Fitting a minibinder to a bacterial CYTH domain

The site on this bacterial CYTH domain-containing protein posed a problem of mixed chemistry. Its strands carried acidic and basic side chains, while nearby stretches offered small hydrophobic groups, aromatic rings and exposed backbone. Covering polar groups costs them their contact with water, so a binder must supply suitable partners while also fitting the shape of the surface.

The target sequence was: MAVEIERKFLVTGDAWRNGSGVLYRQGYLNRDKVRTVRIRIAGGAAFLTIKGKSTGATRAEFEYPVPMDDAQALLALCDGPLIEKTRYIVLHAGHRWEVDEFAGDNAGLVVAELELSAEDEAFDAPAWLGPEVTHDARYFNSNLATQPFCTWGA

The starting design, a helical minibinder of 66 residues, was: GNLPGPTKKEKKEFLKIFVEAMQLNRNNKDGRQEAIEDLDYDLKEKGMSPEEIYDFLKLAIKTAKQ

Folding the sequences together gives this model.
């Protein structure tokens, strides 16, 4: 059974910014793994997600669409920095890249993501593609939410 | 940092949970990313160094792809 792998890269220049993108804003009302409560805005849609403790191979997950005004109010109640980004879809040489341009406390960070069906699937690297950071945990959403990019320098 | 890191048994348990989560989410990119981030958090909480976590994540992801 194959599991797809997301590869992550830093980027250069701005050739990847090909439109207005889709706005994402995300925060947590509760980060406890026994009971995680997340609010996410993705473009014109907003969601409340509740995840329970893993039990064996399963983890209870409930996701509900919520009115946009409620989502904005709920995000204001979230703990810690929000994850704020605009996602651009960039097609290159037969592959679909998702380029996330972060905002807020993570402003200045841009990360390109590529989903592959096999670990060694060949792809043509766009000219704007920089170093790979797939396994660098500093770029995980959970870590950017608690140690945002603005704090990485001195 | 000051913790001794996870035991061999804890590593096996974390890996088992991770592989199961990745397979459950084989068609859900966000779910797979959350499983990766959960594993990172658990290893960090046990005191594993960033370099060791990096290597463990690579092995865990490779294991889940079989």

All structures and shifts in binding were computed, not measured. Each trial was compared with the baseline, meaning the best design up to that point.

Trial 1. With Glu34Asp, the binder was predicted to bind the target better. The starting design could not be placed reliably on the target, so the glutamate's contacts were unknown. The aspartate, in helix 2, formed a salt bridge with target Lys51. Its shorter side chain may have presented the same charge with less flexibility. The change was carried forward.

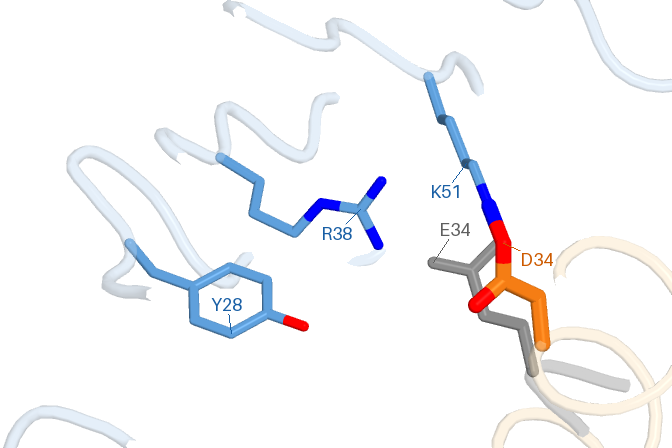
Glu34Asp with target Tyr28, Arg38 and Lys51, showing the old side chain in gray, the new one in orange and target residues in blue. The close-ups each come from a single predicted structure, whose polar contacts are dashed; some don't hold up in repeat predictions, and the text doesn't count them.

Trial 2. For the Lys65Ser variant, predicted affinity rose greatly over the baseline. In the loop at the binder's C-terminal end, the lysine had rested against target Ile5 and Glu119. Serine only grazed these and target Ala2 and Val3, while binder Gln33 gained a hydrogen bond to target Lys8. Removing a long, charged side chain may have let the binder settle more comfortably. Ser65 was kept.

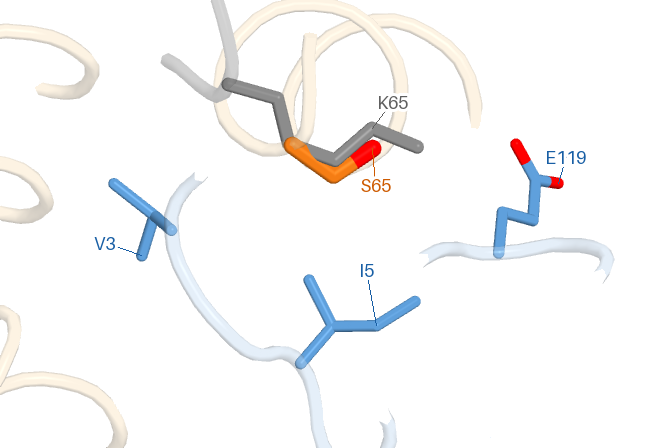
Lys65Ser with target Val3, Ile5 and Glu119.

Trial 3. Together, Gln23Trp and Arg26Leu made for a far worse predicted binder. Gln23 in helix 1 had brushed target Val3, and Arg26 in the following loop had lain against target Met1 and Val3. The variant had no dependable binding geometry, so neither the added bulk nor the lost charge could be singled out. The baseline stood.

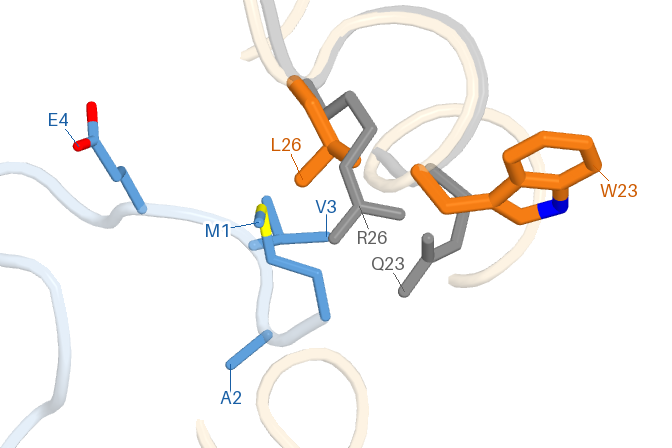
Gln23Trp and Arg26Leu, laid onto the baseline's pose, with target Met1, Ala2, Val3 and Glu4.

Trial 4. In the variant with Ile36Ala and Ile61Tyr, modelled recognition of the target improved. Position 36 in helix 2 still met target Phe140, and position 61 in helix 3 still met target Ile5 and His135. Binder Asp40 gained packing against target Ala137, as did binder Leu57 against target His135, although binder Gln33 lost its bond to target Lys8. Shrinking one side chain while enlarging the other may have seated the helices better. Both changes entered the baseline, their separate contributions unknown.

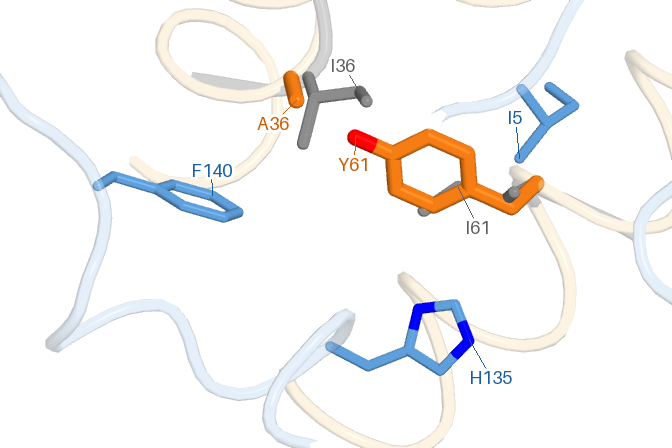
Ile36Ala and Ile61Tyr with target Ile5, His135 and Phe140.

Trial 5. With Glu37Phe, the binder was expected to bind far worse. The helix 2 glutamate had packed against target Phe140 and Ser142 and hydrogen-bonded to the backbone of target Asn141 and Ser142. Phenylalanine touched target Ser142 and Asn143 but could not supply those bonds, and binder Lys44 lost its hydrogen bond to Asn143. Gains elsewhere, including a salt bridge from binder Asp30 to target Arg38, apparently could not compensate. Glu37 stayed.

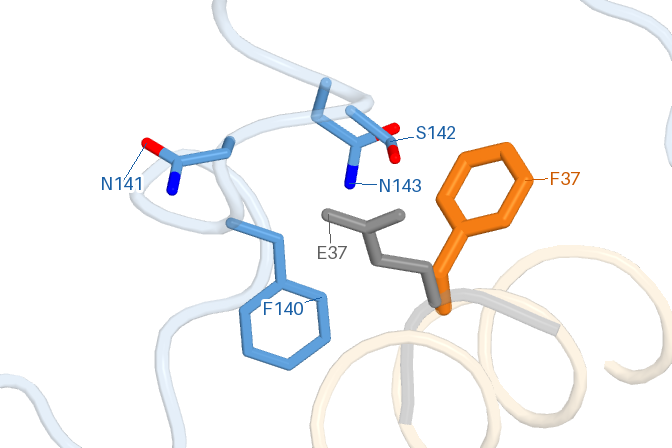
Glu37Phe with target Phe140, Asn141, Ser142 and Asn143.

Trial 6. For Gln33Asn with Tyr54Ser, computed affinity stayed about level. Shortening residue 33 in helix 2 removed a hydrogen bond to target Glu113. In helix 3, the tyrosine's packing against target His135 and Asp136 gave way to a serine hydrogen bond with the His135 backbone. Either the losses and the gain offset each other, or these contacts mattered little. Neither change was kept.

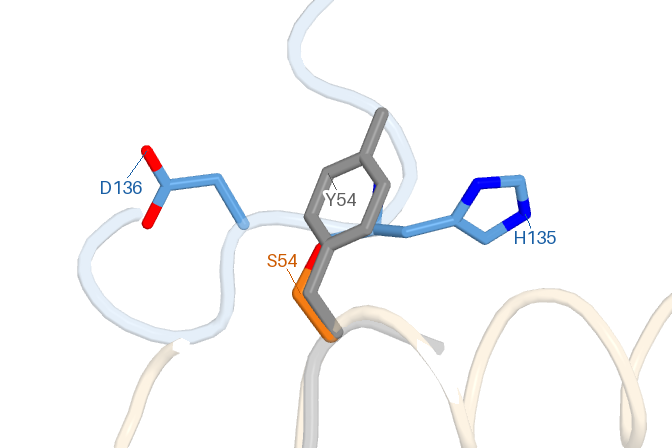
Tyr54Ser with target His135 and Asp136.

Trial 7. Asn27Lys made for an essentially unchanged binder in the prediction. Neither side chain at this loop position held a lasting contact with the target, so the added positive charge probably had little to act on. The baseline remained as it was.

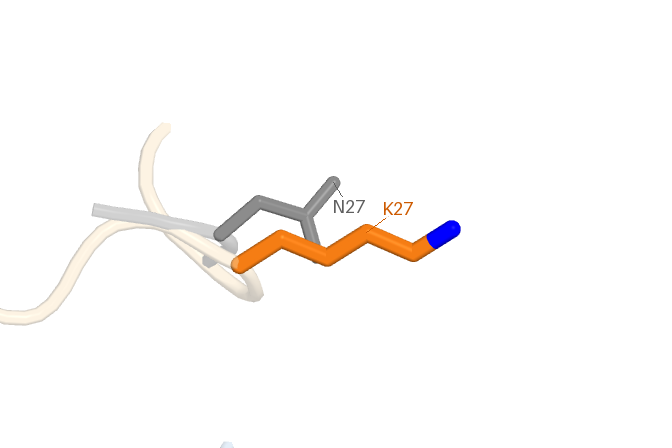
Asn27Lys, with no target residue near enough to be drawn.

Trial 8. In the variant with Arg32Gln and Tyr61Ile, predicted recognition was poorer than in the baseline. Arg32 in helix 2 had formed salt bridges with target Glu6 and Glu115, while packing against target Glu4 and hydrogen-bonding to its backbone. Glutamine retained only the backbone bond. Ile61 still touched target Ile5 and His135, and binder Arg26 gained contact with target Val3. Losing a positive charge beside acidic residues was a plausible cause, though the smaller residue 61 may have contributed. Both changes were dropped.

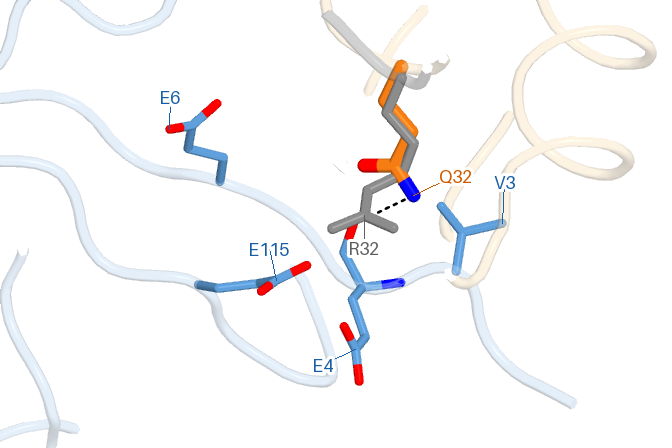
Arg32Gln with target Val3, Glu4, Glu6 and Glu115.

Trial 9. Once Asp40Val was made, the binder was predicted to bind far worse. The helix 2 aspartate had sat against target Ala137 and Phe140 and hydrogen-bonded to target Asn143. With valine, no reliable arrangement of the complex emerged. Valine's side chain cannot form hydrogen bonds and branches close to the backbone, and either feature might have spoiled the fit. Asp40 was retained.

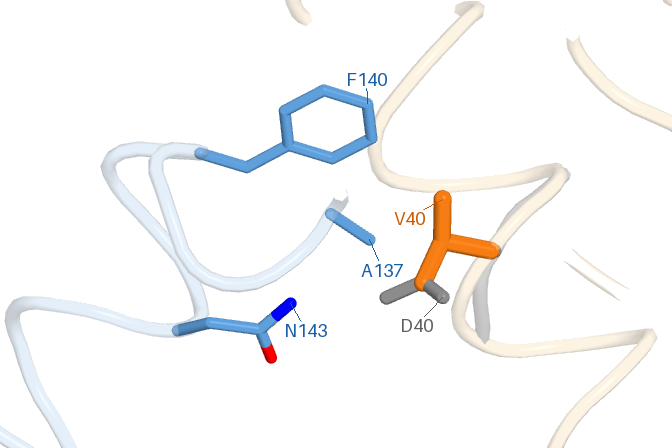
Asp40Val, laid onto the baseline's pose, with target Ala137, Phe140 and Asn143.

Trial 10. For Asn28Asp with Leu57Thr, modelled affinity fell. Loop residue 28, previously without a stable partner, now put a negative charge near target Glu61. In helix 3, threonine kept the leucine's contact with target His135 but no longer reached target Phe140, and binder Asp40 lost touch with target Ala137. Repulsion, reduced packing or both could have been responsible, and the pair was set aside.

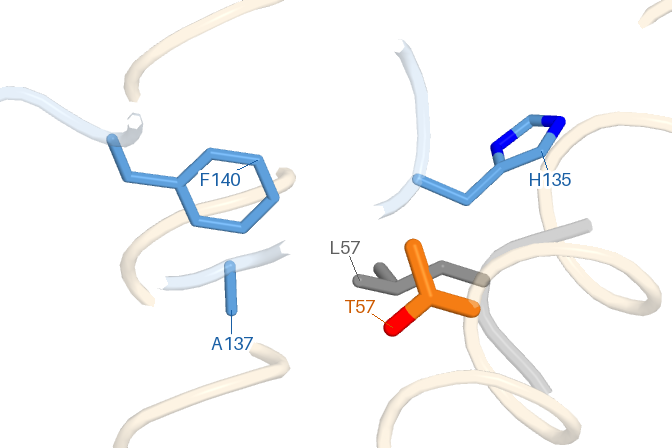
Leu57Thr with target His135, Ala137 and Phe140.

Trial 11. Met22Tyr made for a binder of about the same predicted strength. Either side chain at this helix 1 position lay against target Val3. Binder Arg26 also came to touch Val3, while binder Tyr61 lost contact with target Ile5. The ring seemed to fit without a net benefit, and it was not adopted.

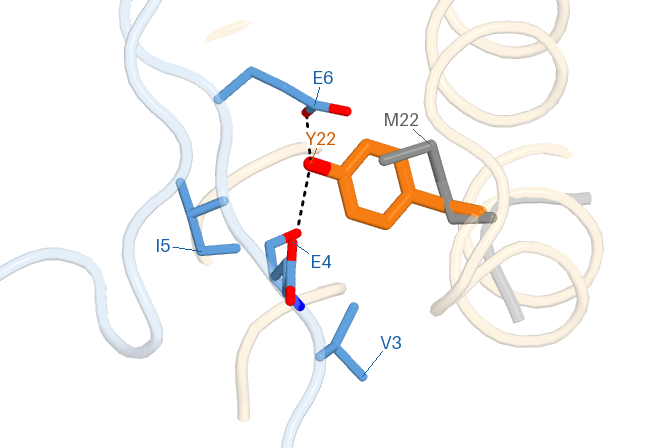
Met22Tyr with target Val3, Glu4, Ile5 and Glu6.

Trial 12. In the variant combining Met22Tyr with Tyr54Glu, computed recognition roughly equalled the baseline's. This time Tyr22 added a hydrogen bond to target Glu6, while Glu54 kept contact with target His135 but not Asp136. Binder Lys29 shifted its packing from target Glu6 to Glu115, and binder Arg26 and Tyr61 behaved as in the previous trial. A new hydrogen bond need not help, since it often replaces one to water. The baseline held.

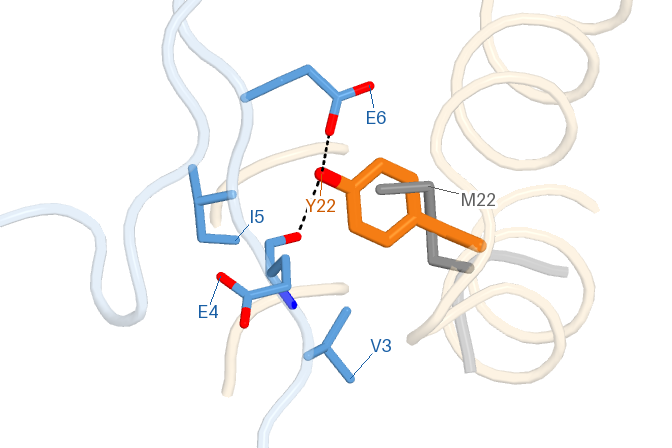
Met22Tyr in the paired variant, with target Val3, Glu4, Ile5 and Glu6.

Trial 13. With Glu37Met, the binder was expected to bind far worse, and it could no longer be positioned with confidence. Methionine is close to glutamate in length but lacks the carboxylate that had bonded to the backbone of target Asn141 and Ser142. Since flexible methionine and bulky phenylalanine both fared badly, the missing polar group was a likelier explanation than size. The change was discarded.

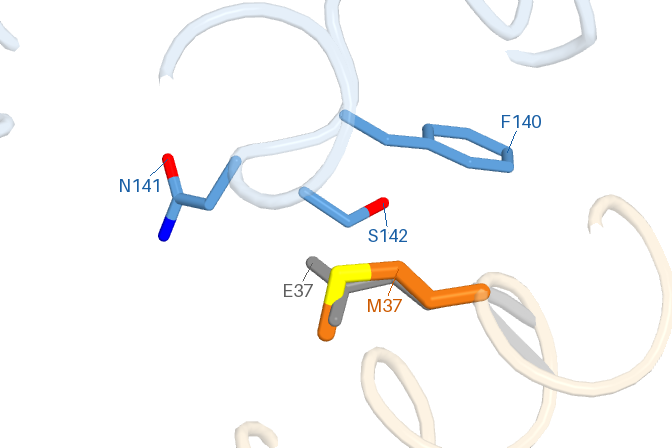
Glu37Met, laid onto the baseline's pose, with target Phe140, Asn141 and Ser142.

Trial 14. For the Asp30Ser variant, predicted affinity stayed roughly level. This helix 2 position gave up its salt bridge with target Arg40, and binder Glu37 lost its bond to the backbone of target Asn141. Meanwhile, binder Arg32 gained a salt bridge with target Glu4. That may have compensated, or the original pairing may have been worth little. Asp30 stayed.

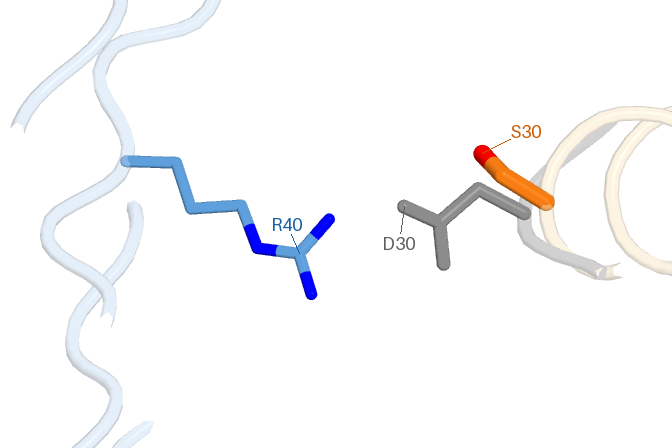
Asp30Ser with target Arg40.

Trial 15. Lys29His and Leu57His together made for a worse predicted binder. Lys29 in helix 2 had formed salt bridges with target Glu98 and Glu113, despite lying near positive target Arg87. Histidine, shorter and mostly neutral, kept the packing against target Glu6 but offered Glu113 only a hydrogen bond. His57 touched target Phe140 but not His135, and binder Asp40 lost contact with target Ala137. Either change could have outweighed new packing by binder Ala21 and Arg26, and neither was kept.

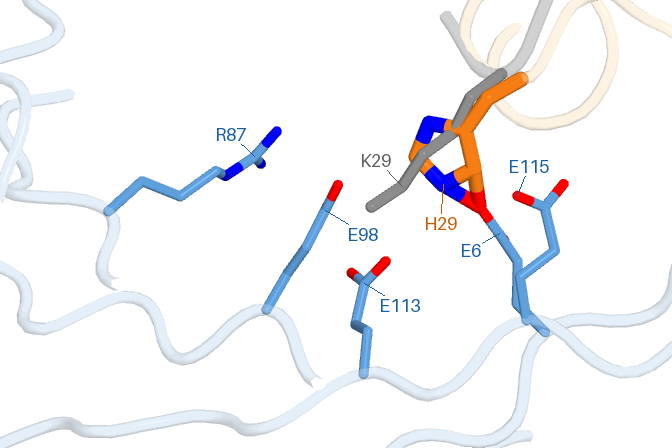
Lys29His with target Glu6, Arg87, Glu98, Glu113 and Glu115.

Trial 16. In the variant with Gln23Tyr and Ala35Val, predicted recognition improved over the baseline. Tyr23 lay against target Val3, as the glutamine had, and residue 35 in helix 2 made no lasting target contact in either form. Elsewhere, binder Ile17 and Ala21 gained packing against target Ala57, while binder Ser65 drew away from target Ile5. Helix 1 may have settled more snugly, but the contacts did not reveal which change was responsible. Both were carried forward.

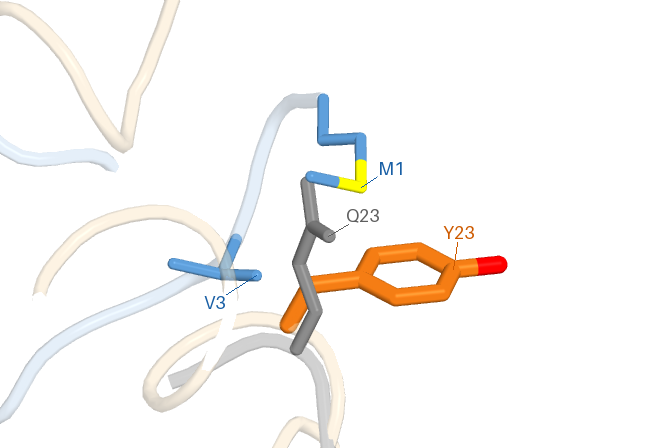
Gln23Tyr with target Met1 and Val3.

Trial 17. With Tyr23Phe, the binder was predicted to bind about equally well. Phenylalanine preserved the ring's contact with target Val3, suggesting that the tyrosine hydroxyl contributed little there. The baseline kept Tyr23.

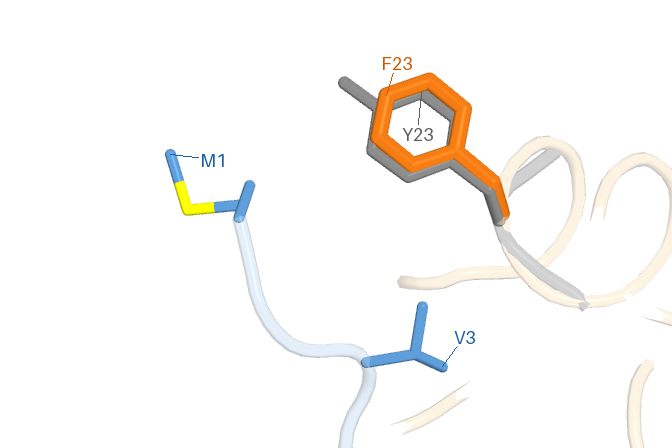
Tyr23Phe with target Met1 and Val3.

Trial 18. For Lys29Pro with Tyr61Ile, computed affinity fell. Proline lost the salt bridges to target Glu98 and Glu113 and only skimmed target Glu6 and Glu115. Ile61 still met target Ile5 and His135 but lacked the tyrosine's contact with target Thr134, and binder Leu57 parted from His135. The result again suggested a role for positive charge at position 29, although that position was not changed alone. Both changes were dropped.

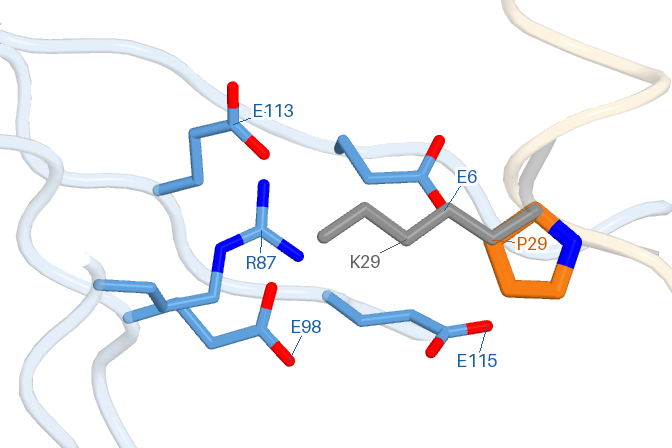
Lys29Pro with target Glu6, Arg87, Glu98, Glu113 and Glu115.

Trial 19. Arg32Tyr made for a far worse binder in the prediction. The salt bridges to target Glu6 and Glu115 and the bond to the target Glu4 backbone disappeared. Tyrosine instead leaned on target Thr134 and hydrogen-bonded to target His135. Binder Tyr23 and Lys29 also lost packing, and binder Asp34 lost a salt bridge with target Arg38. Arginine's charge and reach probably helped hold the wider interface in place, and it was retained.

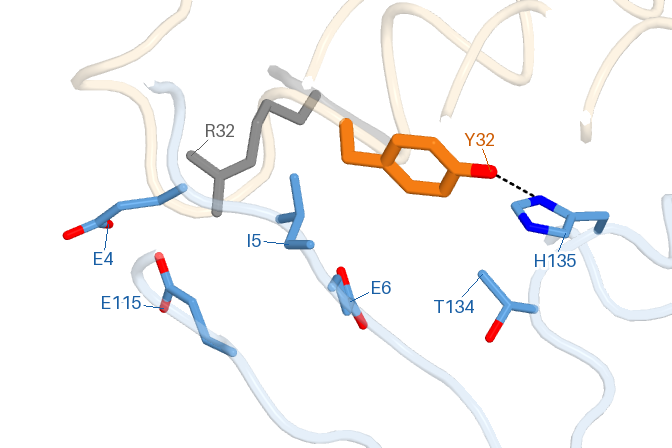
Arg32Tyr with target Glu4, Ile5, Glu6, Glu115, Thr134 and His135.

The best design overall came from trial 16 and carried Gln23Tyr, Glu34Asp, Ala35Val, Ile36Ala, Ile61Tyr and Lys65Ser. It was predicted to bind far better than the start, with a confidently modelled interface.

Its sequence was: GNLPGPTKKEKKEFLKIFVEAMYLNRNNKDGRQDVAEDLDYDLKEKGMSPEEIYDFLKLAYKTASQ

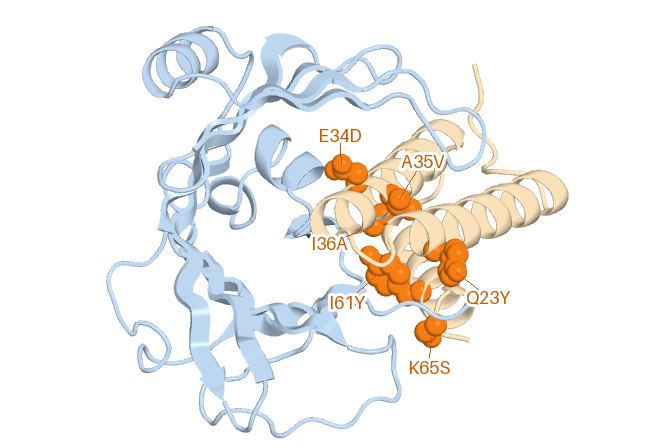
The whole final complex, with the target in pale blue, the binder in pale orange and side chains that differ from the start as orange spheres.

The predictions favored a binder whose helix 2 matched the target's polar groups. Binder Arg32 faced target Glu6 and Glu115, and binder Lys29, supported only by paired changes, faced target Glu98 and Glu113. A short acidic side chain at binder position 34 suited target Arg38 and Lys51. Further along, binder Glu37 and Asp40 hydrogen-bonded to the target stretch from Asn141 to Asn143 while resting against target Phe140.

Around that helix, the predictions favored hydrophobic packing: binder Ala36 and Leu57 against target Phe140, binder Tyr61 against target Ile5 and His135, and tyrosine or phenylalanine at binder position 23 against target Val3. These preferences came mostly from paired changes and were less certain. Serine was strongly preferred to lysine at binder position 65, while positions 22, 27, 30, 33 and 54 tolerated the replacements tried.

The clearest changes to avoid, by these predictions, were those that traded binder Arg32, Glu37 or Asp40 for a hydrophobic or aromatic side chain, even when the replacement found contacts of its own.